Designing a Minibinder for a Campylobacter YagK/YfjJ Protein

The target is a YagK/YfjJ domain-containing protein from Campylobacter, possibly a single domain of it, and the binder is a 63-residue minibinder. All structures and binding effects here are computed, not measured.

Target sequence: MKKDSRKTQRRYKQGCAVIDSSLKLDSRVAVIRLDLSYQDGKGSADRLNSDLNKLRLNARSKPSIFKDQIGYVIKLEKGDNDNYHAHALFTFRGHEVKNHKHKAEQIGKYWQEVITKGDGIYHNCNTKEYDKNCLGVIERSNVDDIEALKENVLGYLCKDEQSINNSDGSDKKAREFRCSITKKKNKNSK

Starting design: EIDKEKVKEKFEELVKENKESIESLKYKDLFDKFEDAFEKYLGDDDDDAFDYMRDLFYDYFDD

Modelled complex:
Amino acid sequence: MKKDSRKTQRRYKQGCAVIDSSLKLDSRVAVIRLDLSYQDGKGSADRLNSDLNKLRLNARSKPSIFKDQIGYVIKLEKGDNDNYHAHALFTFRGHEVKNHKHKAEQIGKYWQEVITKGDGIYHNCNTKEYDKNCLGVIERSNVDDIEALKENVLGYLCKDEQSINNSDGSDKKAREFRCSITKKKNKNSK
Amino acid sequence: EIDKEKVKEKFEELVKENKESIESLKYKDLFDKFEDAFEKYLGDDDDDAFDYMRDLFYDYFDD
């Protein structure tokens, strides 16, 4: 390990920008953490990417769940026995989302029932007691909480582990990381 | 190892094809449109191709 990798550094920078951009939009941000996967034999790299694209694009058609979402960071991985899964972080406007654990369940059920048509599984990381990494609602003024989110949650998400791209020895490629776009401050004049 | 010229050519094509959207869509919605088009064009290719497209988007749209 080393971090090696330029991928890890770029992913971390991008994820930090998502957190910072979210806190510029709302002084309180609800952080939703989910693991998204499939029943045995139902996943693949192509399916995971396609279903995550559906989740992103269909969010416009399901405002009861997604209207207050302001960002996302998602890392795709392949575990043992072809367990294709994603570690997902979503940011929502914290003044609008009062119960981050419930919001996580809404998104997880949408993944399971609508996006994957019953083949998906989710784990709601916001319900476990391991919690320095599951901060839930984060205030802009709480620098220590923001640093903990970045170091503990994003640092884990951005590691270059369990690459989908090494899974079958072929030269096939698949996306392993995606996050919302953020504006750069000094170039918004055009 | 991505083919940067292929990505750049596709990006420039999208700019030409989407002049109306460029003027009317919000920044994040425009990016989503470009990302969706790149997914269709490249498939779910390596992160490096999408990272380069993201850099082109920032450079072109003055993000």
């Amino acid at each position: 390990m080393k971090k090696d990798s330029r991928k890890t550094q770029r992913r971390y920078k991008q994820g930090c920008a998502v957190i910072d951009s979210s806190l510029k939009l709302d002084s309180r941000v609800a952080v939703i953490r989910l693991d998204l996967s499939y029943q045995d034999g139902k996943g693949s790299a192509d399916r995971l990417n396609s279903d995550l694209n559906k989740l992103r694009l269909n969010a416009r058609s399901k405002p009861s769940i997604f209207k207050d979402q302001i960002g996302y960071v998602i890392k795709l991985e392949k575990g043992d026995n072809d367990n294709y899964h994603a570690h997902a972080l979503f940011t929502f406007r914290g003044h609008e989302v009062k119960n981050h654990k419930h919001k996580a369940e809404q998104i997880g059920k949408y993944w399971q029932e609508v996006i994957t048509k019953g083949d998906g599984i989710y784990h709601n990381c916001n319900t476990k007691e391991y919690d320095k990494n599951c901060l839930g609602v984060i205030e802009r003024s709480n620098v220590d909480d923001i640093e903990a989110l970045k170091e503990n949650v994003l640092g884990y998400l951005c590691k270059d582990e369990q690459s989908i791209n090494n899974s079958d020895g072929s030269d096939k490629k698949a996306r392993e990381f995606r996050c919302s776009i953020t504006k750069k401050k000094n170039k918004n004049s055009k | 190892e991505i083919d940067k010229e292929k990505v750049k050519e596709k990006f420039e094509e999208l700019v030409k094809e989407n002049k109306e959207s460029i003027e009317s869509l919000k920044y994040k919605d425009l990016f989503d449109k470009f990302e969706d088009a790149f997914e269709k064009y490249l498939g779910d290719d390596d992160d490096d191709a999408f990272d380069y497209m993201r850099d082109l988007f920032y450079d072109y749209f003055d993000d």

The starting design lays its second and third helices against a positively charged surface. In helix 2, Asp29, Asp32 and Glu35 form salt bridges with a cluster made of target Arg56, Arg60 and Arg175. In helix 3, Asp47 pairs with target Arg11, and Asp51 and Asp55 with target Arg10. The binder's Tyr27, Phe31, Phe57 and Tyr58 gather around target Ile181. Each variant mutates the current lead, initially this design, and is compared with it.

Problem: In the computational model, do Lys28Pro and Asp62Asn tighten or loosen the complex?

Solution: They loosen the modelled complex greatly, leaving no reliable pose. In the lead, Lys28 hydrogen-bonds to the backbone of target Ile70, and Asp62 rests against target Lys187. Proline cannot supply that side-chain bond, and asparagine removes a negative charge beside a lysine, so either could contribute.

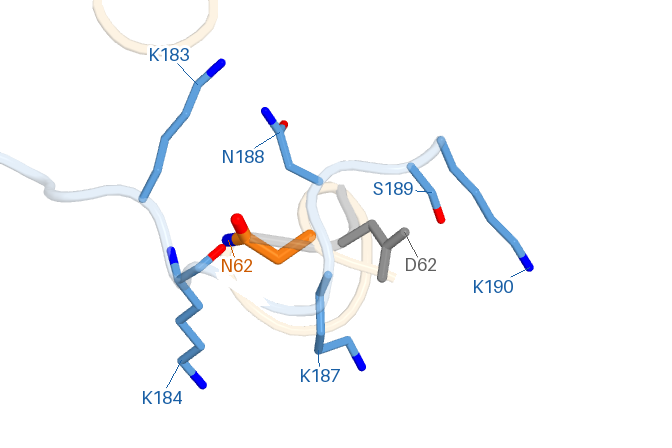
Asp62Asn overlaid on the earlier pose near target Lys184 and Lys187, with the old side chain gray, the new one orange and target residues blue. In every panel, a dashed line is a polar contact in that particular model; only those that persist from model to model count as bonds in the text.

Problem: After Lys28Phe and Glu35Arg, is the binder predicted to attach better?

Solution: No, it is predicted to attach far less well, and its placement is uncertain. The lead's Glu35 bridges target Arg56 and Arg175, so arginine here probably turns attraction into repulsion. Phenylalanine also lacks the hydrogen-bonding group of Lys28.

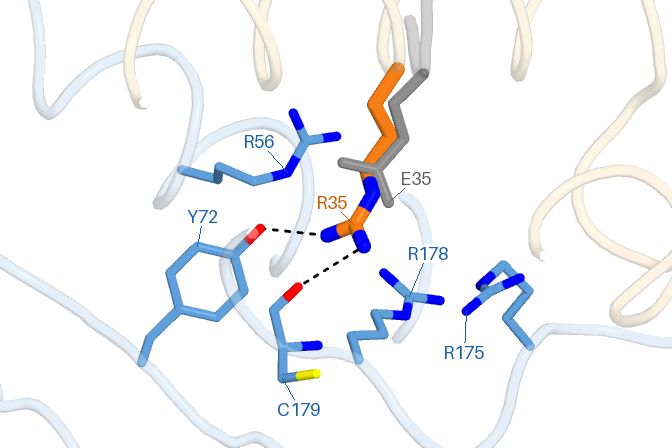
Glu35Arg with target Arg56, Tyr72 and Arg175.

Problem: Say whether Asp47Phe, Arg54Met and Asp63Glu hurt or help predicted binding.

Solution: They hurt it badly, and no dependable pose emerges. In helix 3, Asp47 hydrogen-bonds to the target backbone at Glu176 and Phe177, and Arg54 does so at Cys179 and Ser180. Nonpolar replacements cannot keep these bonds, which likely matters more than lengthening Asp63, a residue that only grazes target Lys187.

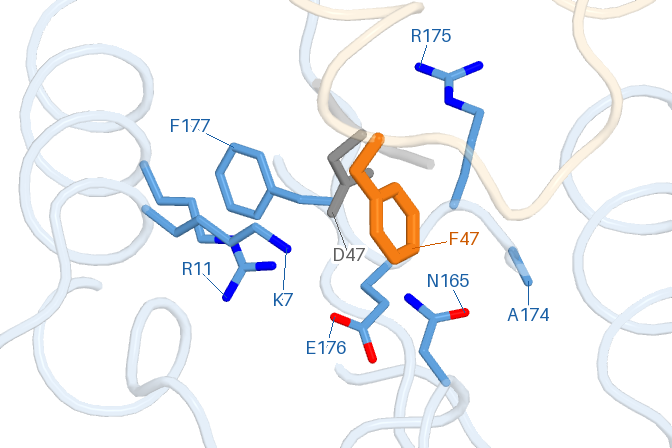
Asp47Phe overlaid on the earlier pose, with target Arg11, Glu176 and Phe177.

Problem: Do Asp51Glu and Asp63Asn tighten or loosen the modelled complex?

Solution: They loosen it. Glu51 still touches target Arg10 but loses aspartate's salt bridge and backbone hydrogen bond, while nearby Asp47 loses its bond to target Glu176. The binder's last residue makes little contact either way. Side-chain length may therefore matter at position 51 even when charge is preserved.

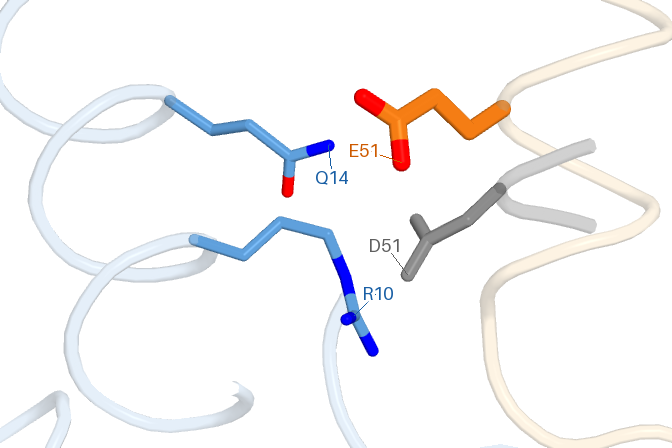
Asp51Glu with target Arg10 and Gln14.

Problem: With Asp29Arg, Asp32Trp and Phe50Glu, is the binder expected to attach better?

Solution: No, expected attachment is far weaker, with no trustworthy pose. The lead's Asp29 and Asp32 pair with target Arg60, Asp32 also pairs with target Arg56, and Phe50 lies against target Arg175. A positive charge and a bulky ring in helix 2 plausibly suit these arginines poorly, though the three effects cannot be separated.

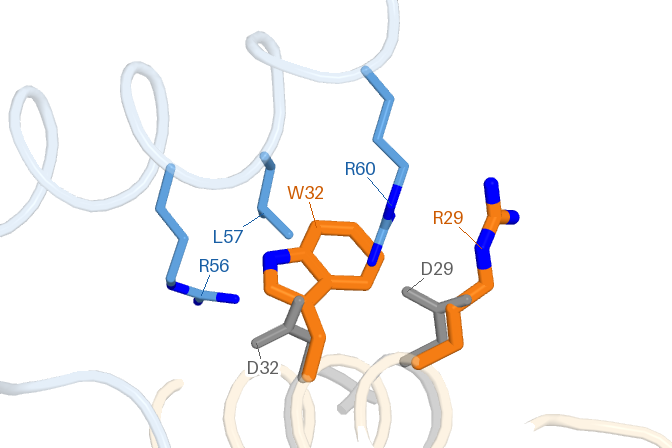
Asp32Trp and Asp29Arg overlaid on the earlier pose, with target Arg56, Leu57 and Arg60.

Problem: Say whether Lys28Arg, Arg54Gly and Tyr58Ile hurt or help computed binding.

Solution: They hurt it severely, and the model cannot place the binder reliably. All three original residues touch target Ile181 and hydrogen-bond to the target backbone. Glycine and isoleucine give up side-chain hydrogen bonding, and glycine may also destabilize helix 3.

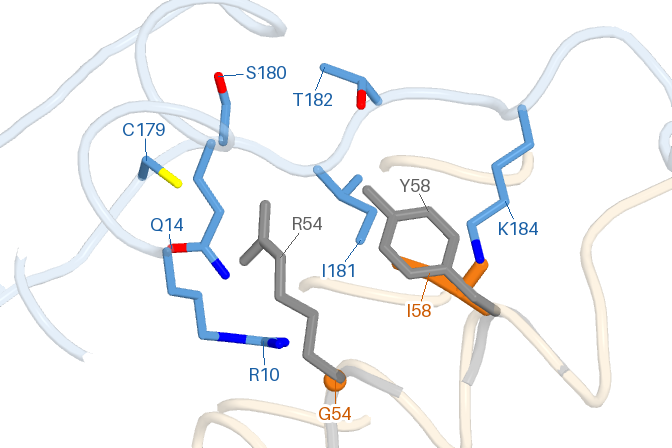
Tyr58Ile and Arg54Gly overlaid on the earlier pose, with target Cys179, Ile181 and Thr182.

Problem: In the model, do Glu35Lys and Glu39Asp tighten or loosen the complex?

Solution: They loosen the modelled complex sharply, leaving its geometry uncertain. Shortening Glu39 could cost its hydrogen bond to target Asn53. The likelier cause is that binder position 35 again brings a positive charge toward target Arg56 and Arg175.

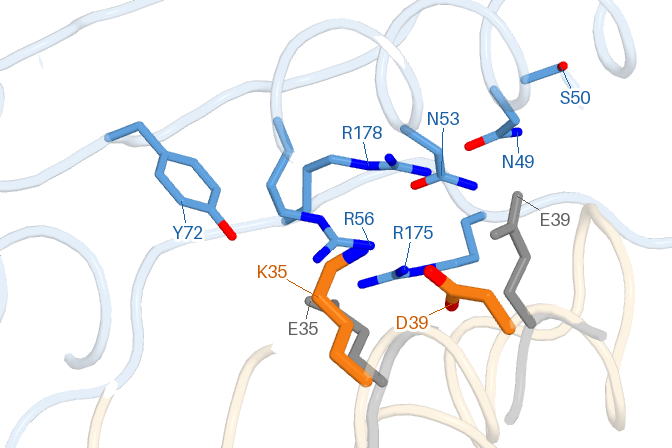
Glu35Lys and Glu39Asp overlaid on the earlier pose, with target Asn53, Arg56 and Arg175.

Problem: After Glu39Leu and Phe57Lys, does the binder attach better in the prediction?

Solution: No, predicted attachment is much poorer, without a settled pose. Leucine cannot keep the hydrogen bond from Glu39 to target Asn53. In helix 3, lysine replaces a ring that covers target Ile181, and a charge probably fits that hydrophobic contact poorly.

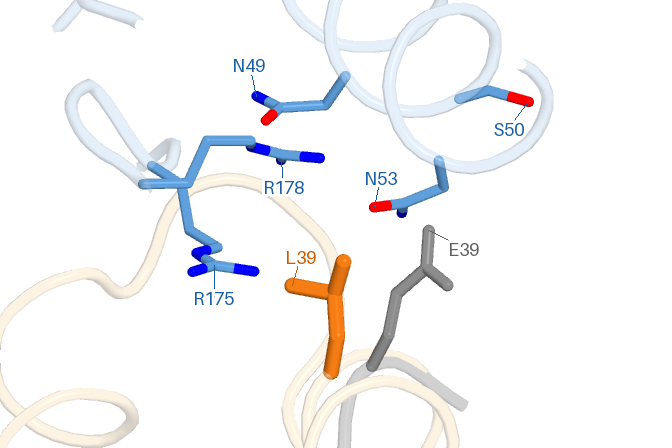
Glu39Leu overlaid on the earlier pose, with target Asn49, Asn53 and Arg175.

Problem: Say whether Lys28Met and Glu39Val hurt or help predicted binding.

Solution: They help it, and this variant becomes the current lead. Met28 keeps contact with target Ile181 but gives up the bond to target Ile70, and Val39 only brushes target Asn53 and Arg175. Meanwhile the binder's loop residue Asp44 gains a hydrogen bond and a salt bridge with those last two residues, respectively. The smaller valine may let the loop approach, but neither mutation is tested alone.

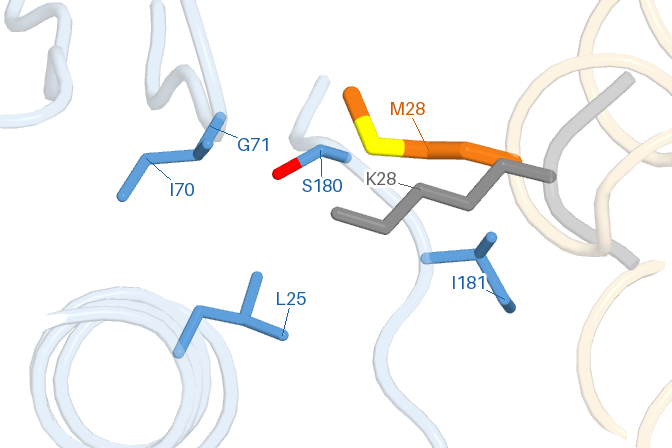
Lys28Met with target Ile70, Gly71 and Ile181.

Problem: Do Phe31Asn, Glu35Gln and Asp47Tyr tighten or loosen the computed complex?

Solution: They loosen it greatly, and no pose is convincing. The lead's Phe31 leans on target Ile181, Glu35 pairs with target Arg56 and Arg175, and Asp47 pairs with target Arg11. Removing the ring and both charges probably weakens packing and electrostatic attraction together.

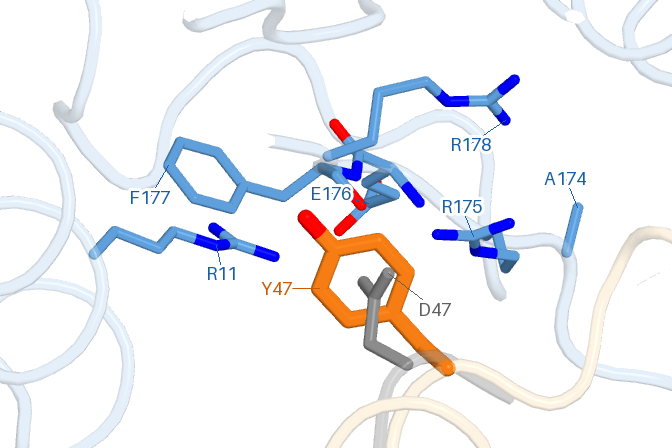
Asp47Tyr overlaid on the earlier pose, with target Arg11, Glu176 and Phe177.

Problem: With Leu25Tyr, Phe50Glu and Tyr58His, is the binder predicted to attach better?

Solution: Yes, it is predicted to attach better, and all three mutations join the current lead. The pose shifts. Loop residue Leu25 has no steady contact, whereas Tyr25 lies against target Arg60 and hydrogen-bonds to it, and neighbouring Ser24 bonds to it too. Glu50 trades packing against target Arg175 for a salt bridge with target Arg10. His58 stays against target Ile181 and Lys184 but loses Thr182. The new polar contacts may outweigh the losses. Phe50Glu also appeared in an unfavorable variant, so a combination's result is no verdict on each member.

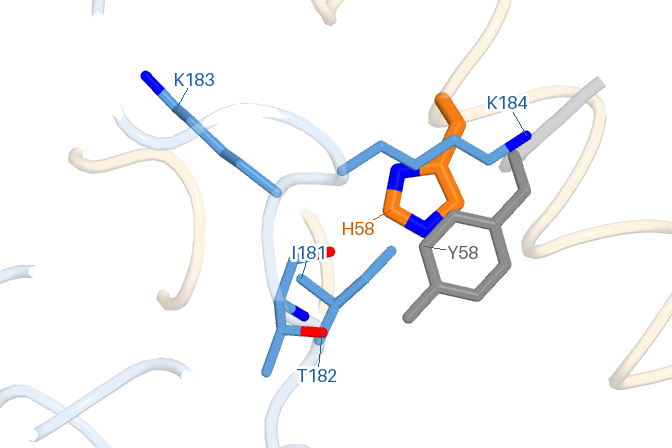
Tyr58His with target Ile181, Thr182 and Lys184.

Problem: Say whether Ser24Gln, Asp48Gln and Asp62Trp hurt or help modelled binding.

Solution: They hurt it badly. Position 24 loses its hydrogen bonding to target Arg60, and position 48 its salt bridge with target Arg6. Trp62 exchanges a bond to the backbone of target Lys184 for packing on target Ile181, Thr182 and Lys183. The binder's Tyr27 loses contact with that patch, suggesting that tryptophan displaces it.

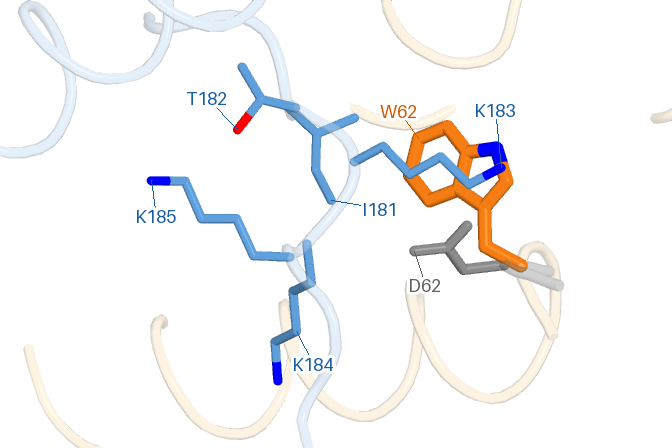
Asp62Trp with target Ile181, Lys183 and Lys184.

Problem: In the model, do Met28Lys and Glu35Met tighten or loosen the complex?

Solution: They loosen the modelled complex drastically, leaving no clear pose. Since the shift, Met28 nestles against target Gln69, Ile70, Gly71, Tyr72 and Ser180, where the original lysine may no longer be comfortable. Methionine at binder position 35 also cannot keep the salt bridge to target Arg175.

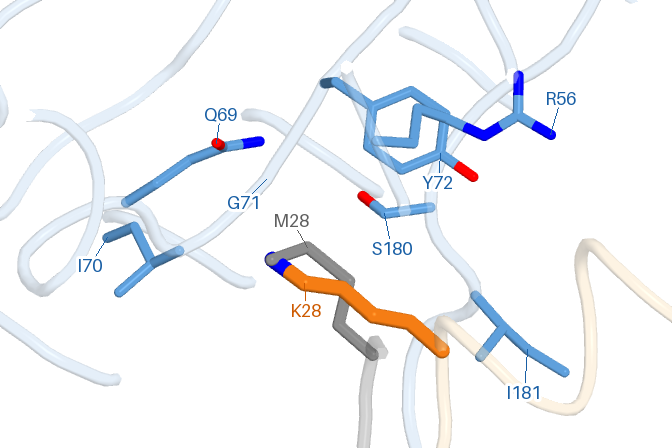
Met28Lys with target Gln69, Tyr72 and Ser180.

Problem: After Met28Tyr and Asp47Glu, is the binder expected to attach better?

Solution: No, it is expected to attach far less well. Tyr28 leaves methionine's niche for target Ile181, and Glu47 pairs with target Arg11 instead of Arg10, close to the like charge of target Glu176. The pose moves, separating Ser24 from target Arg60 and breaking the Asp29 bridge to target Arg56. Other salt bridges form, but apparently do not compensate.

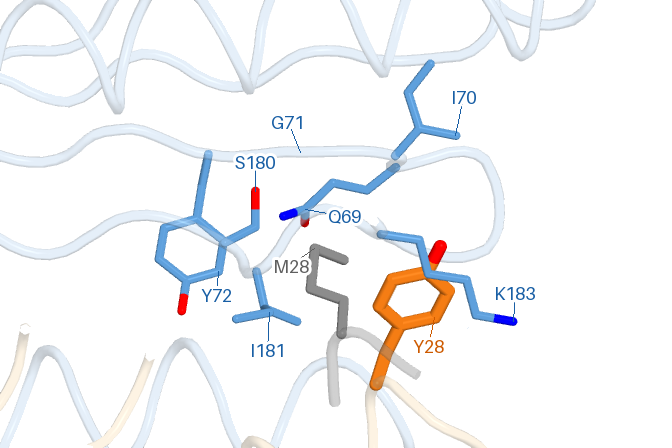
Met28Tyr with target Gln69, Tyr72 and Ile181.

Problem: Say whether Asp36Leu, Asp45Tyr and Asp55Glu hurt or help predicted binding.

Solution: They help it, and the variant becomes the current lead. In helix 2, Leu36 replaces a hydrogen bond to target Asn53 with packing and still touches target Leu57. In the loop, Tyr45 keeps the backbone-to-backbone bond with target Lys173, while position 55 has no steady contact before or after. Val39 gains packing on target Arg175 and Asp51 bonds to target Gln14, but Glu50 loses its salt bridge and some hydrogen bonding to target Arg60 disappears. Better nonpolar packing is a possible reason, though these mixed changes do not fully explain the gain.

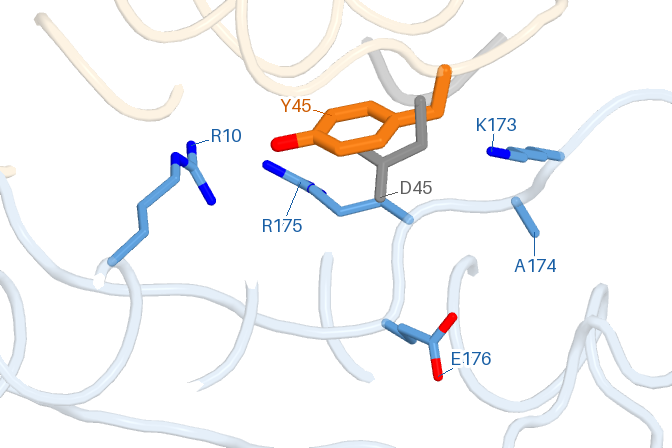
Asp45Tyr with target Lys173, Ala174 and Arg175.

Problem: Do Lys26Leu, Tyr27Phe and Asp48Ile tighten or loosen the modelled complex?

Solution: They loosen it greatly, and the binder's position becomes uncertain. The lead's Lys26 hydrogen-bonds to the backbone of target Gln69, Tyr27 rests on target Ile181 and Lys183, and Asp48 has no steady partner. Losing the lysine's bond may matter, as may removing the tyrosine hydroxyl or the negative charge.

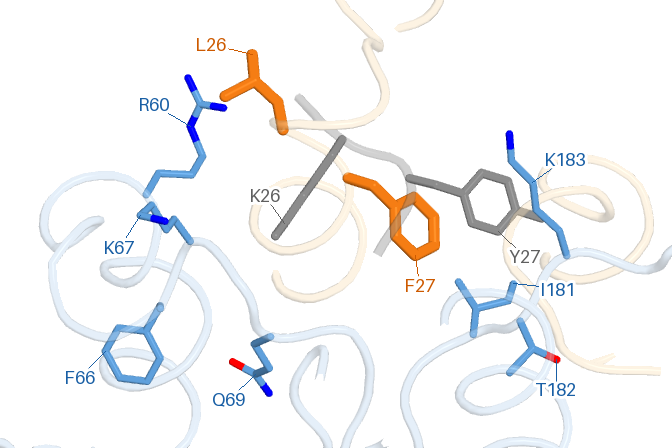
Tyr27Phe and Lys26Leu overlaid on the earlier pose, with target Gln69, Ile181 and Lys183.

Problem: With Met28Lys, Leu36Asp and Tyr45Asp, is the binder predicted to attach better?

Solution: No, predicted attachment is far weaker, with no reliable pose. Charged residues replace Met28 beside target Tyr72, Leu36 beside target Leu57, and Tyr45 beside target Lys173. The previous lead holds a pose with both aspartates, which casts suspicion on Lys28 without isolating it.

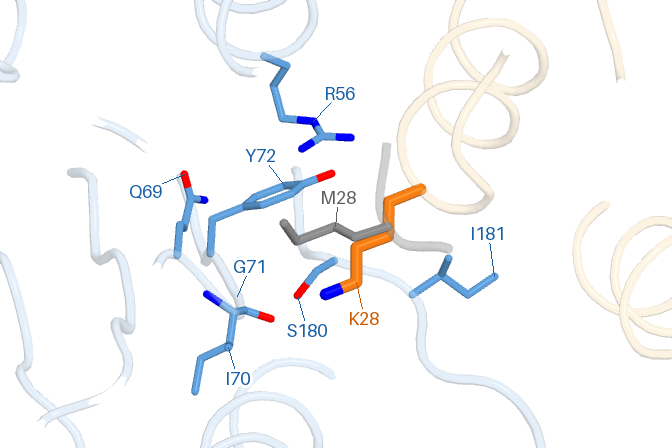
Met28Lys with target Ile70, Gly71 and Tyr72.

The best design overall carries Leu25Tyr, Lys28Met, Asp36Leu, Glu39Val, Asp45Tyr, Phe50Glu, Asp55Glu and Tyr58His. Its predicted binding is far better than the starting design's, and its interface is modelled with confidence.

Final design: EIDKEKVKEKFEELVKENKESIESYKYMDLFDKFELAFVKYLGDYDDDAEDYMRELFHDYFDD

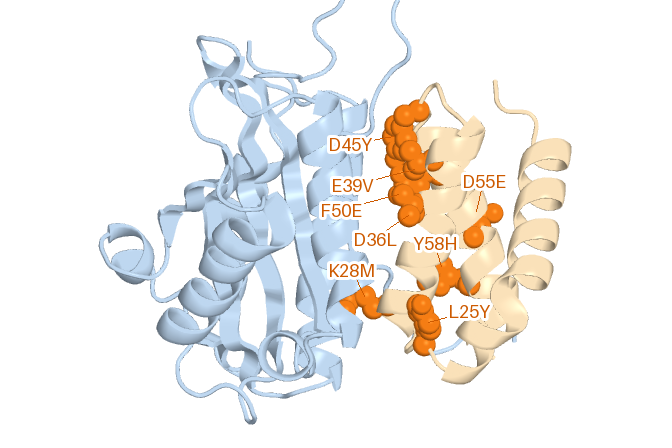
The final complex, with the target pale blue, the binder pale orange and side chains that differ from the start as orange spheres.

The predictions favor a binder that meets this target's arginines with well-placed acids: Asp29 and Asp32 for target Arg56, Glu35 for target Arg175, and Asp47 and Asp51 for target Arg10. They favor rings at binder positions 27, 31, 57 and 58 around target Ile181, a flexible methionine at 28 against the target strand from Ile70 to Tyr72, and aliphatic side chains at 36 and 39. The binder's Lys26, Asp44, Arg54 and Asp62 supply polar groups for the target backbone, while Ser24 and Tyr25 meet target Arg60.

The predictions disfavor neutralizing or reversing Glu35, replacing Asp47 or Arg54, lengthening Asp51, putting asparagine or lysine in place of the phenylalanines beside target Ile181, and adding bulky rings at 28 or 62. Because every variant combines mutations, these preferences are inferences, best supported where different combinations agree, as at binder positions 35 and 47.